The target is a MafI family immunity protein, or possibly one domain of it, from an unclassified Mycobacterium. The binder is a 120-residue nanobody, and both chains are numbered sequentially.

Target sequence: MSLLERLAEMLRLFEGRVPERDIAIAREFLDVGEYGVALEQLTYALTEYEAVPLRTSERAELLDLAHTMGIERSVEQIGDCPPYSDEQ

Starting nanobody: QVQLQESGGGLVQAGGSLRLSCAASGSTSNIKYMDWDRQAPGKQRELVATIDKGGGTSYADSVKGRFTISRDNAKNTVYLQMNSLKPEDTAVYYCNAIEIRRGVGVINYWGQGTQVTVSS

In silico complex, binder last:
């Protein structure tokens, strides 16, 4: 899958879990081809208020995206998110 | 650069009303969102309300039906009408303006905050 498709799916998964404003901003950057900035906005939103719990699959995909694009700040923000307690 | 000045805070009894204002000045044409956040002592900052450039609004569940965000574009001013106030609404209220800048990302501008105290 392309970076565009991967990022779009992440934004869809986090609808209702981060402020709607932040999803809209990240999507705007995605639409103009600024994929790194789109990811940075999403991972900023994850820790902007109460840190959003992440499922194992979500954490793995976000980390791979951040590593692929070389965005260390996003790796740190992903690391600040607690695990999703229901995931087994 | 954008400067934000909040006003309208104060002391009010539970059940009362207040209207906060946030006047924006400077280079405001690229502001896409304006927010009200609040922070009570010892608590995390929380998003209270957002208004976008097109007038779309959203609210925290804790304030829905009681608070209304609105905007006067001629004055570059955003308002938060707070009705049916409760002691748990006591906090410093911050105005935030969000500029989207291509190649950079998001630039946040913050006001100094205005204290709202709701007595029982």
């Amino acid at each position: 899958m392309s970076l565009l498709e991967r990022l779009a799916e992440m934004l869809r998964l986090f609808e209702g879990r981060v402020p709607e404003r932040d999803i809209a901003i990240a999507r705007e950057f995605l639409d103009v081809g600024e994929y790194g900035v789109a990811l940075e906005q999403l991972t900023y939103a994850l820790t902007e208020y109460e840190a959003v719990p992440l499922r194992t699959s979500e954490r793995a995909e976000l980390l791979d995206l951040a590593h692929t694009m070389g965005i260390e700040r996003s790796v740190e923000q992903i690391g600040d998110c607690p695990p999703y307690s229901d995931e087994q | 650069q954008v400067q934000l000045q909040e006003s309208g805070g104060g002391l009010v009894q539970a059940g009362g009303s207040l209207r906060l204002s946030c006047a924006a000045s400077g280079s405001t044409s690229n502001i896409k969102y304006m927010d009200w956040d609040r922070q009570a002592p010892g608590k995390q900052r929380e998003l209270v309300a957002t208004i976008d450039k097109g007038g779309g609004t959203s609210y925290a569940d804790s304030v829905k039906g009681r608070f209304t965000i609105s905007r006067d574009n001629a004055k570059n001013t955003v308002y938060l009408q707070m009705n049916s106030l409760k002691p748990e609404d006591t906090a410093v209220y911050y105005c935030n303006a969000i500029e989207i800048r291509r190649g950079v990302g998001v630039i946040n501008y913050w006001g100094q905050g205005t204290q709202v105290t709701v007595s029982s």

The site is largely helical, with a hydrophobic patch (I25, F29, V32), a positively charged R21 and an acidic E28. Loops contribute P19, E34 and Y49. All the structures and binding effects here come from computer prediction, not laboratory testing. Each round modifies the parent sequence, the best design up to that point.

## Round 1: Y33M

Is Y33M predicted to enhance affinity, reduce it or leave it alone?

Result: Reduce it sharply. Y33, in the binder's CDR1, rests against target R21 and I25, and with methionine the complex cannot be modelled confidently. A flexible chain may be a poor replacement for a flat ring. The parent stays.

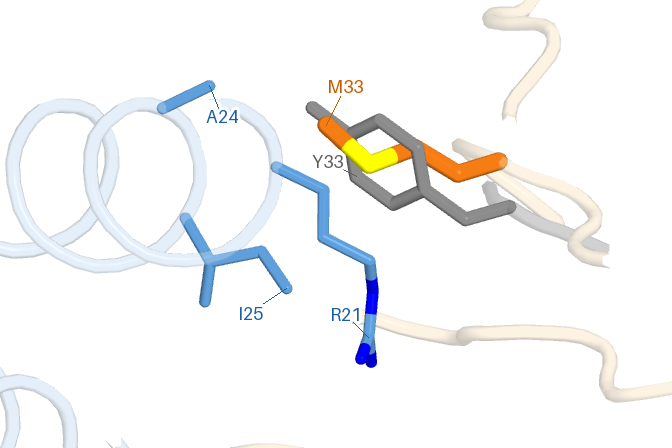
Y33M beside target R21, A24 and I25, with the old side chain gray, the new one orange and target residues blue. Throughout, dashed lines are the polar contacts of just the one model drawn; the text goes by what most predictions agree on, which may be fewer bonds.

## Round 2: K32R, I100L

What do K32R and I100L do to predicted binding?

Result: It strengthens, and both substitutions join the parent. In CDR1, K32 only grazes target E28, whereas arginine forms a salt bridge with it. In CDR3, leucine keeps isoleucine's contacts with target I25 and F29. The bridge is a plausible cause, but neither change is tested alone.

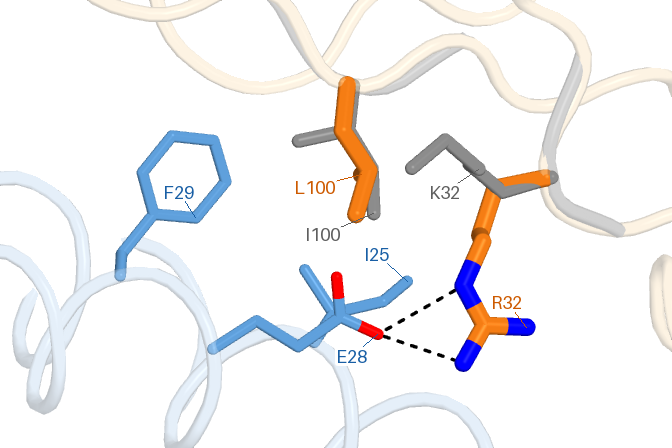
I100L and K32R with target I25, E28 and F29.

## Round 3: R32Y, L100F, G105S

Suppose we swap in R32Y, L100F and G105S. Is that an upgrade?

Result: No, a large predicted downgrade, with no reliable binding pose. Tyrosine lacks the charge to pair with target E28, phenylalanine adds bulk against I25 and F29, and serine adds a side chain near F29 and V37. Any of these could be responsible, and none is kept.

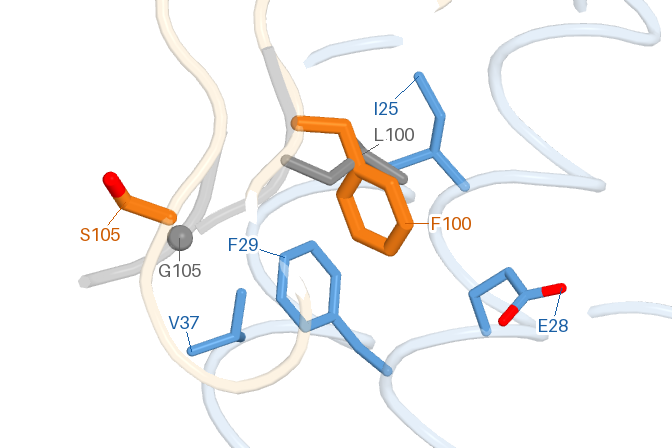
L100F and G105S near target I25, E28, F29 and V37.

## Round 4: Y33H, D35I, T50E

How would you categorise Y33H, D35I and T50E together?

Result: Strongly affinity-reducing in the prediction, which yields no trustworthy complex. All three positions neighbour target R21. Histidine shrinks the ring at 33, and isoleucine cannot make D35's salt bridge. Glutamate at CDR2 position 50 offers another negative charge, but does not rescue the combination.

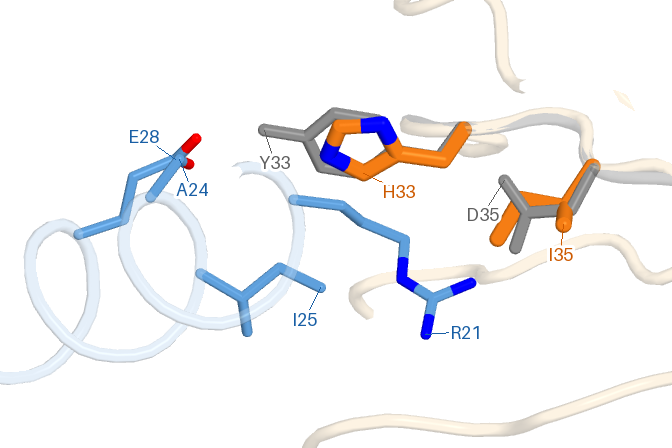
Y33H and D35I, overlaid on the parent's pose, with target R21, A24, I25 and E28.

## Round 5: L100M, R102A, V106W

What follows from L100M, R102A and V106W in CDR3?

Result: Predicted binding becomes much weaker, and the pose is uncertain. Alanine gives up R102's contact with target V32 and its salt bridge to E34. Methionine and the much larger tryptophan replace compact side chains lying against target F29. Lost charge and crowding are both possible explanations.

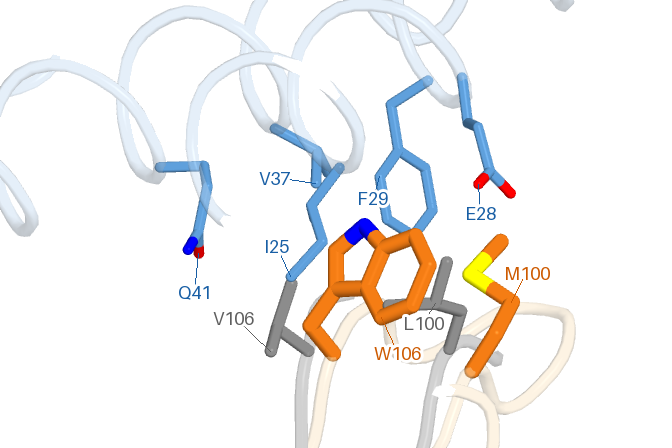
V106W and L100M, overlaid on the parent's pose, near target I25, F29 and V37.

## Round 6: S58E, E99T, V104I

Would S58E, E99T and V104I be an upgrade?

Result: Yes, a predicted upgrade, and all three carry forward. In CDR2, S58 has no consistent target contact. Glutamate reaches target P19 and E20 and hydrogen-bonds to the backbone of E20 and R21, despite E20's like charge. Binder R45 also gains a hydrogen bond to the target's E48 backbone. Neither T99 nor I104 makes steady contact, so E58 is the likeliest contributor, though it is not isolated.

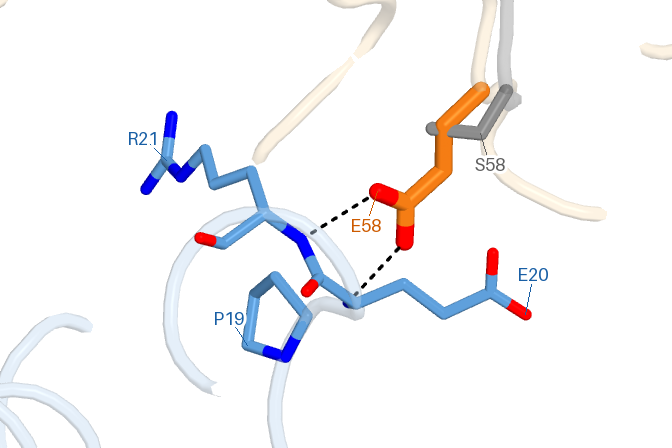
S58E with target P19, E20 and R21.

## Round 7: N96W, N108W

Are N96W and N108W affinity-enhancing, reducing or neutral?

Result: Strongly reducing, by prediction, so the parent stands. Both CDR3 asparagines have little or no target contact. W108 now lies against target Q41 and Y44, and W96 brushes Y44 and E48, but binder L47 loses contact with R21. The bulky rings may shift the fit elsewhere.

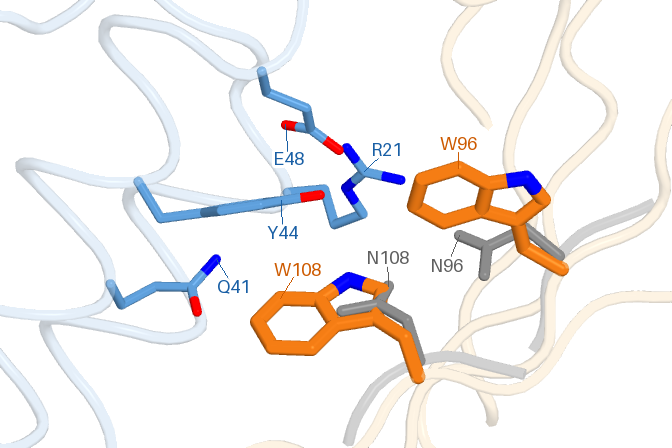
N108W and N96W with target R21, Q41, Y44 and E48.

## Round 8: V106A

What consequence does V106A have for binding?

Result: It is predicted to strengthen, and A106 enters the parent. In the outgoing parent, this CDR3 valine touches target F29, while alanine sits against I25. A smaller side chain may let the loop settle better onto the patch, consistent with the setback for the W106 variant.

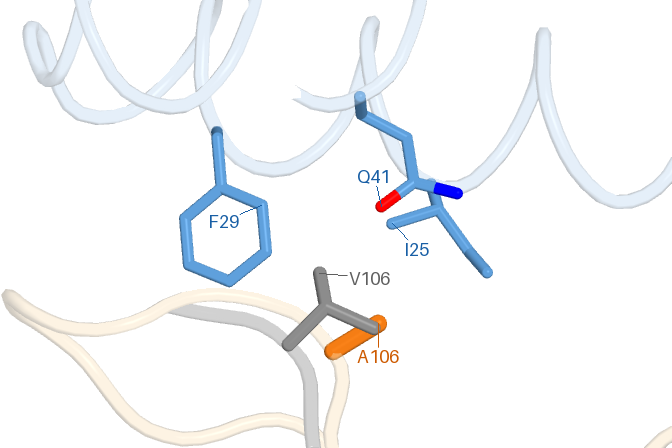
V106A near target I25, F29 and Q41.

## Round 9: D35Y, E58K, R102S

Suppose we try D35Y, E58K and R102S. Is that a step up?

Result: No, a large predicted step down, without a dependable pose. Tyrosine and serine remove the charges that pair with target R21 and E34. Lysine might seem to suit nearby E20, but cannot accept backbone hydrogen bonds as E58 does. The individual costs cannot be separated.

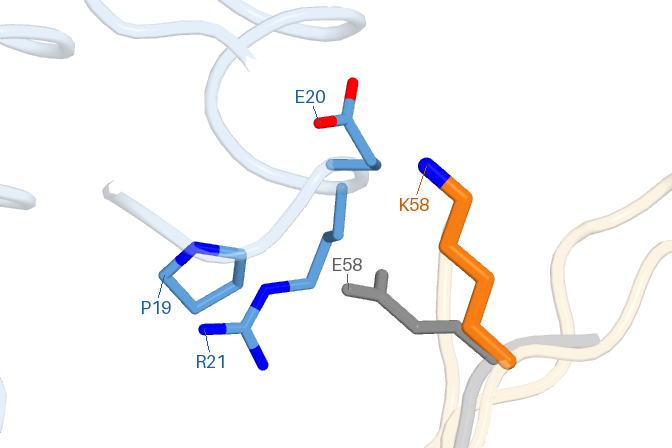
E58K, overlaid on the parent's pose, with target P19, E20 and R21.

## Round 10: Y33Q, G105L

Which category fits Y33Q with G105L?

Result: Strongly affinity-reducing, according to a prediction that finds no convincing pose. Glutamine removes the ring against target R21 and I25. Leucine adds bulk where CDR3 passes F29 and V37. Either could upset the fit.

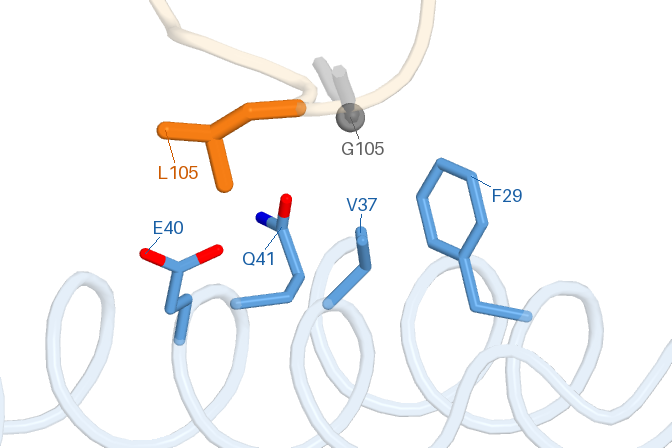
G105L near target F29, V37, E40 and Q41.

## Round 11: L100N, G103Y

How does binding respond to L100N and G103Y?

Result: It is predicted to weaken greatly, and the binder cannot be placed with confidence. Asparagine puts a polar group against hydrophobic target I25 and F29. Tyrosine may constrain the CDR3 glycine position whose backbone hydrogen-bonds to target E34.

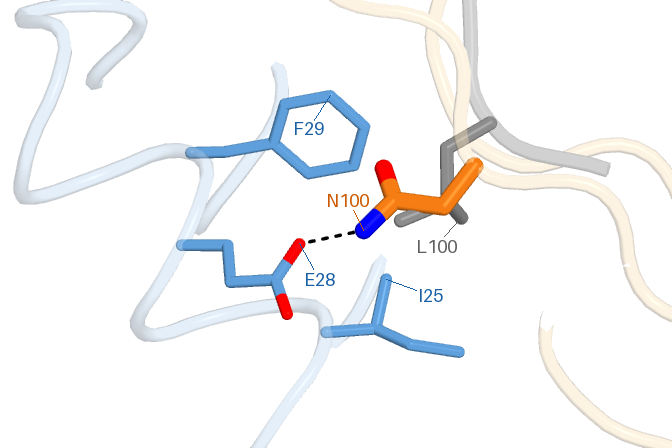
L100N with target I25, E28 and F29.

## Round 12: G105L

Is G105L by itself an upgrade?

Result: No, a large predicted downgrade. Glycine skims target F29 and V37, but leucine ends up against the charged E40 instead of joining that hydrophobic surface. The loop probably needs glycine's small size or backbone freedom. This substitution alone could account for round 10.

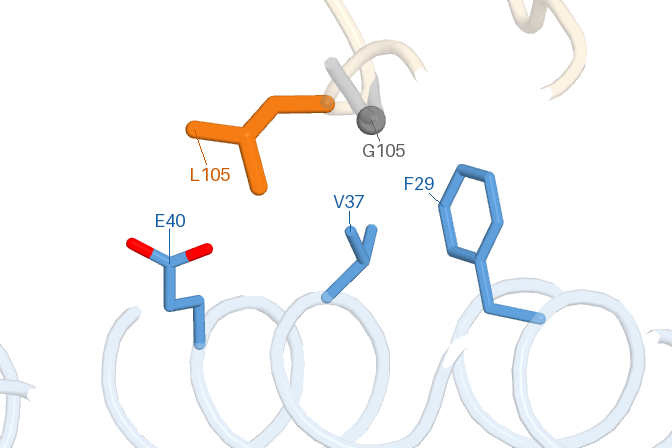
G105L with target F29, V37 and E40.

## Round 13: D35I, I98L, G105L

Do D35I, I98L and G105L enhance affinity, reduce it or neither?

Result: They are predicted to reduce it sharply, leaving no credible pose. D35I removes the salt bridge to target R21, and I98L reshapes a CDR3 side chain touching that same arginine. With G105L present, we learn little about either.

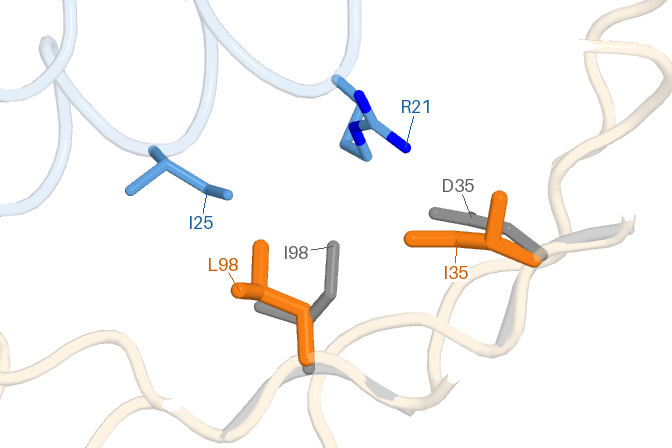
I98L and D35I, overlaid on the parent's pose, with target R21 and I25.

## Round 14: R102V, G103Y

What effect do R102V and G103Y have?

Result: Predicted binding becomes weaker. Valine only grazes target F29, giving up arginine's contact with V32 and salt bridge to E34. Tyrosine lies against E34, but the backbone hydrogen bond from position 103 is gone. Packing apparently does not make up for these polar links.

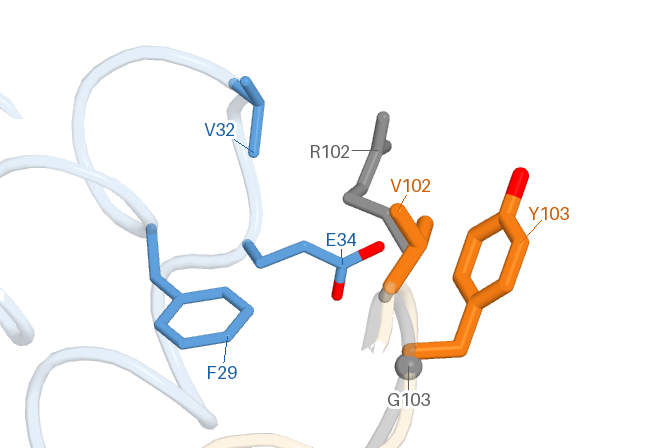
R102V and G103Y with target F29, V32 and E34.

## Round 15: L100I, R102M

Would swapping in L100I and R102M improve things?

Result: No, a predicted downgrade. Isoleucine still touches target I25 and F29, and methionine lies against F29 and V32, but the E34 salt bridge disappears. That loss is the likelier cause, although the return to I100 may contribute.

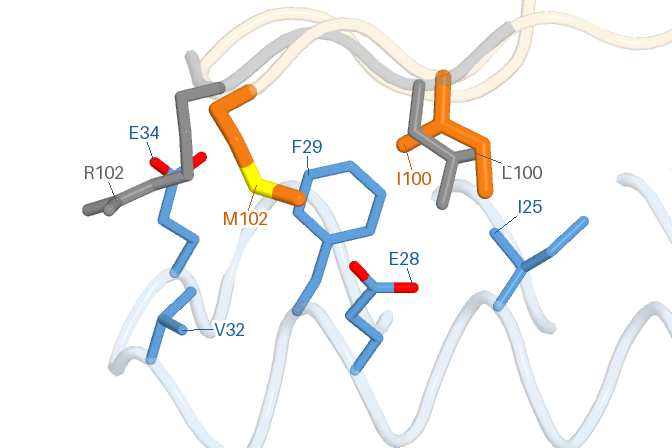
R102M and L100I near target I25, F29, V32 and E34.

## Round 16: Y33L

How should Y33L be categorised?

Result: Strongly affinity-reducing in the prediction, with the pose unresolved. Leucine is hydrophobic but lacks the aromatic face that tyrosine offers target R21 and I25. As with methionine, hydrophobicity alone seems insufficient.

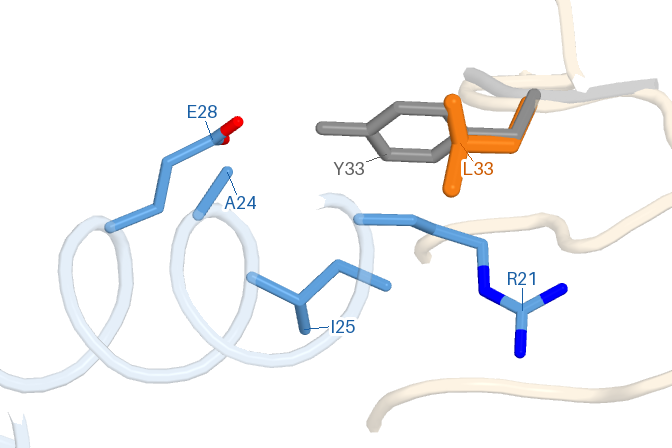
Y33L, overlaid on the parent's pose, with target R21, A24, I25 and E28.

## Round 17: Y33R

What does Y33R do to binding?

Result: It is predicted to become much weaker, again with no reliable complex. Arginine trades the ring for a positive charge beside target R21. Repulsion may contribute, but uncharged replacements also fare badly, pointing to the loss of tyrosine itself.

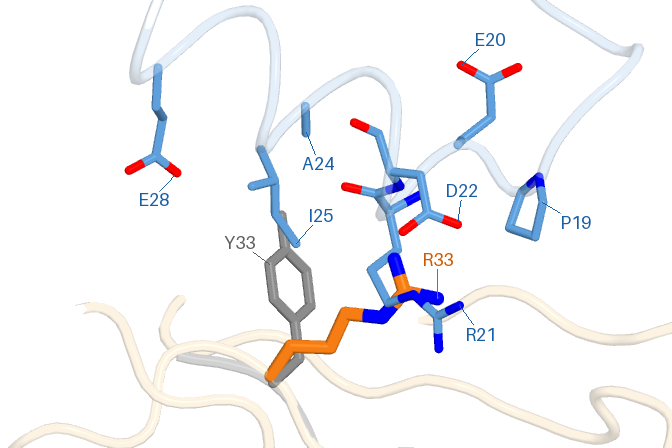
Y33R, overlaid on the parent's pose, among target residues including R21, I25 and E28.

## What this target wants

The best design comes from round 8 and carries K32R, S58E, E99T, I100L, V104I and V106A. It is predicted to bind far better than the starting nanobody, with a confidently modelled interface.

Final nanobody: QVQLQESGGGLVQAGGSLRLSCAASGSTSNIRYMDWDRQAPGKQRELVATIDKGGGTEYADSVKGRFTISRDNAKNTVYLQMNSLKPEDTAVYYCNAITLRRGIGAINYWGQGTQVTVSS

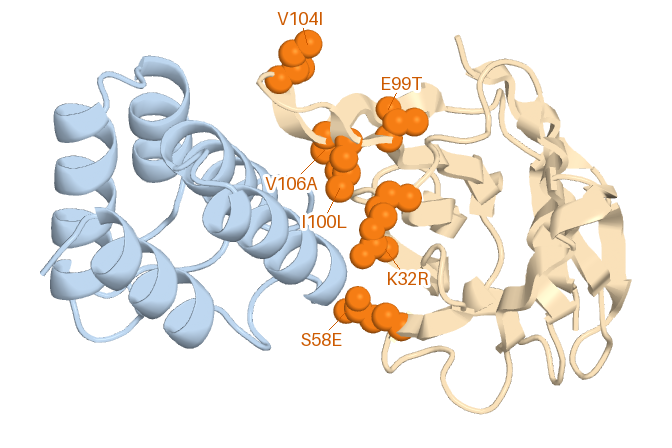
The final complex, with the target pale blue, the binder pale orange and side chains that differ from the start as orange spheres.

The predictions favor surrounding target R21 with tyrosine at binder position 33, aspartate at 35 and isoleucine at 98, while glutamate at 58 bonds to the neighbouring backbone. They also favor arginines at 32 and 102 to pair with target E28 and E34, and glycine at 103 for its backbone hydrogen bond to E34.

Over target I25 and F29, the preferred CDR3 has a medium aliphatic leucine at 100, glycine at 105 and a small alanine at 106. Framework D37, R45 and L47 contact target Y49 but are never varied.

The clearest things to avoid, each tested alone, are replacing Y33 and putting leucine at 105. Combined substitutions also argue against breaking the salt bridges, making position 100 polar or adding tryptophans to CDR3.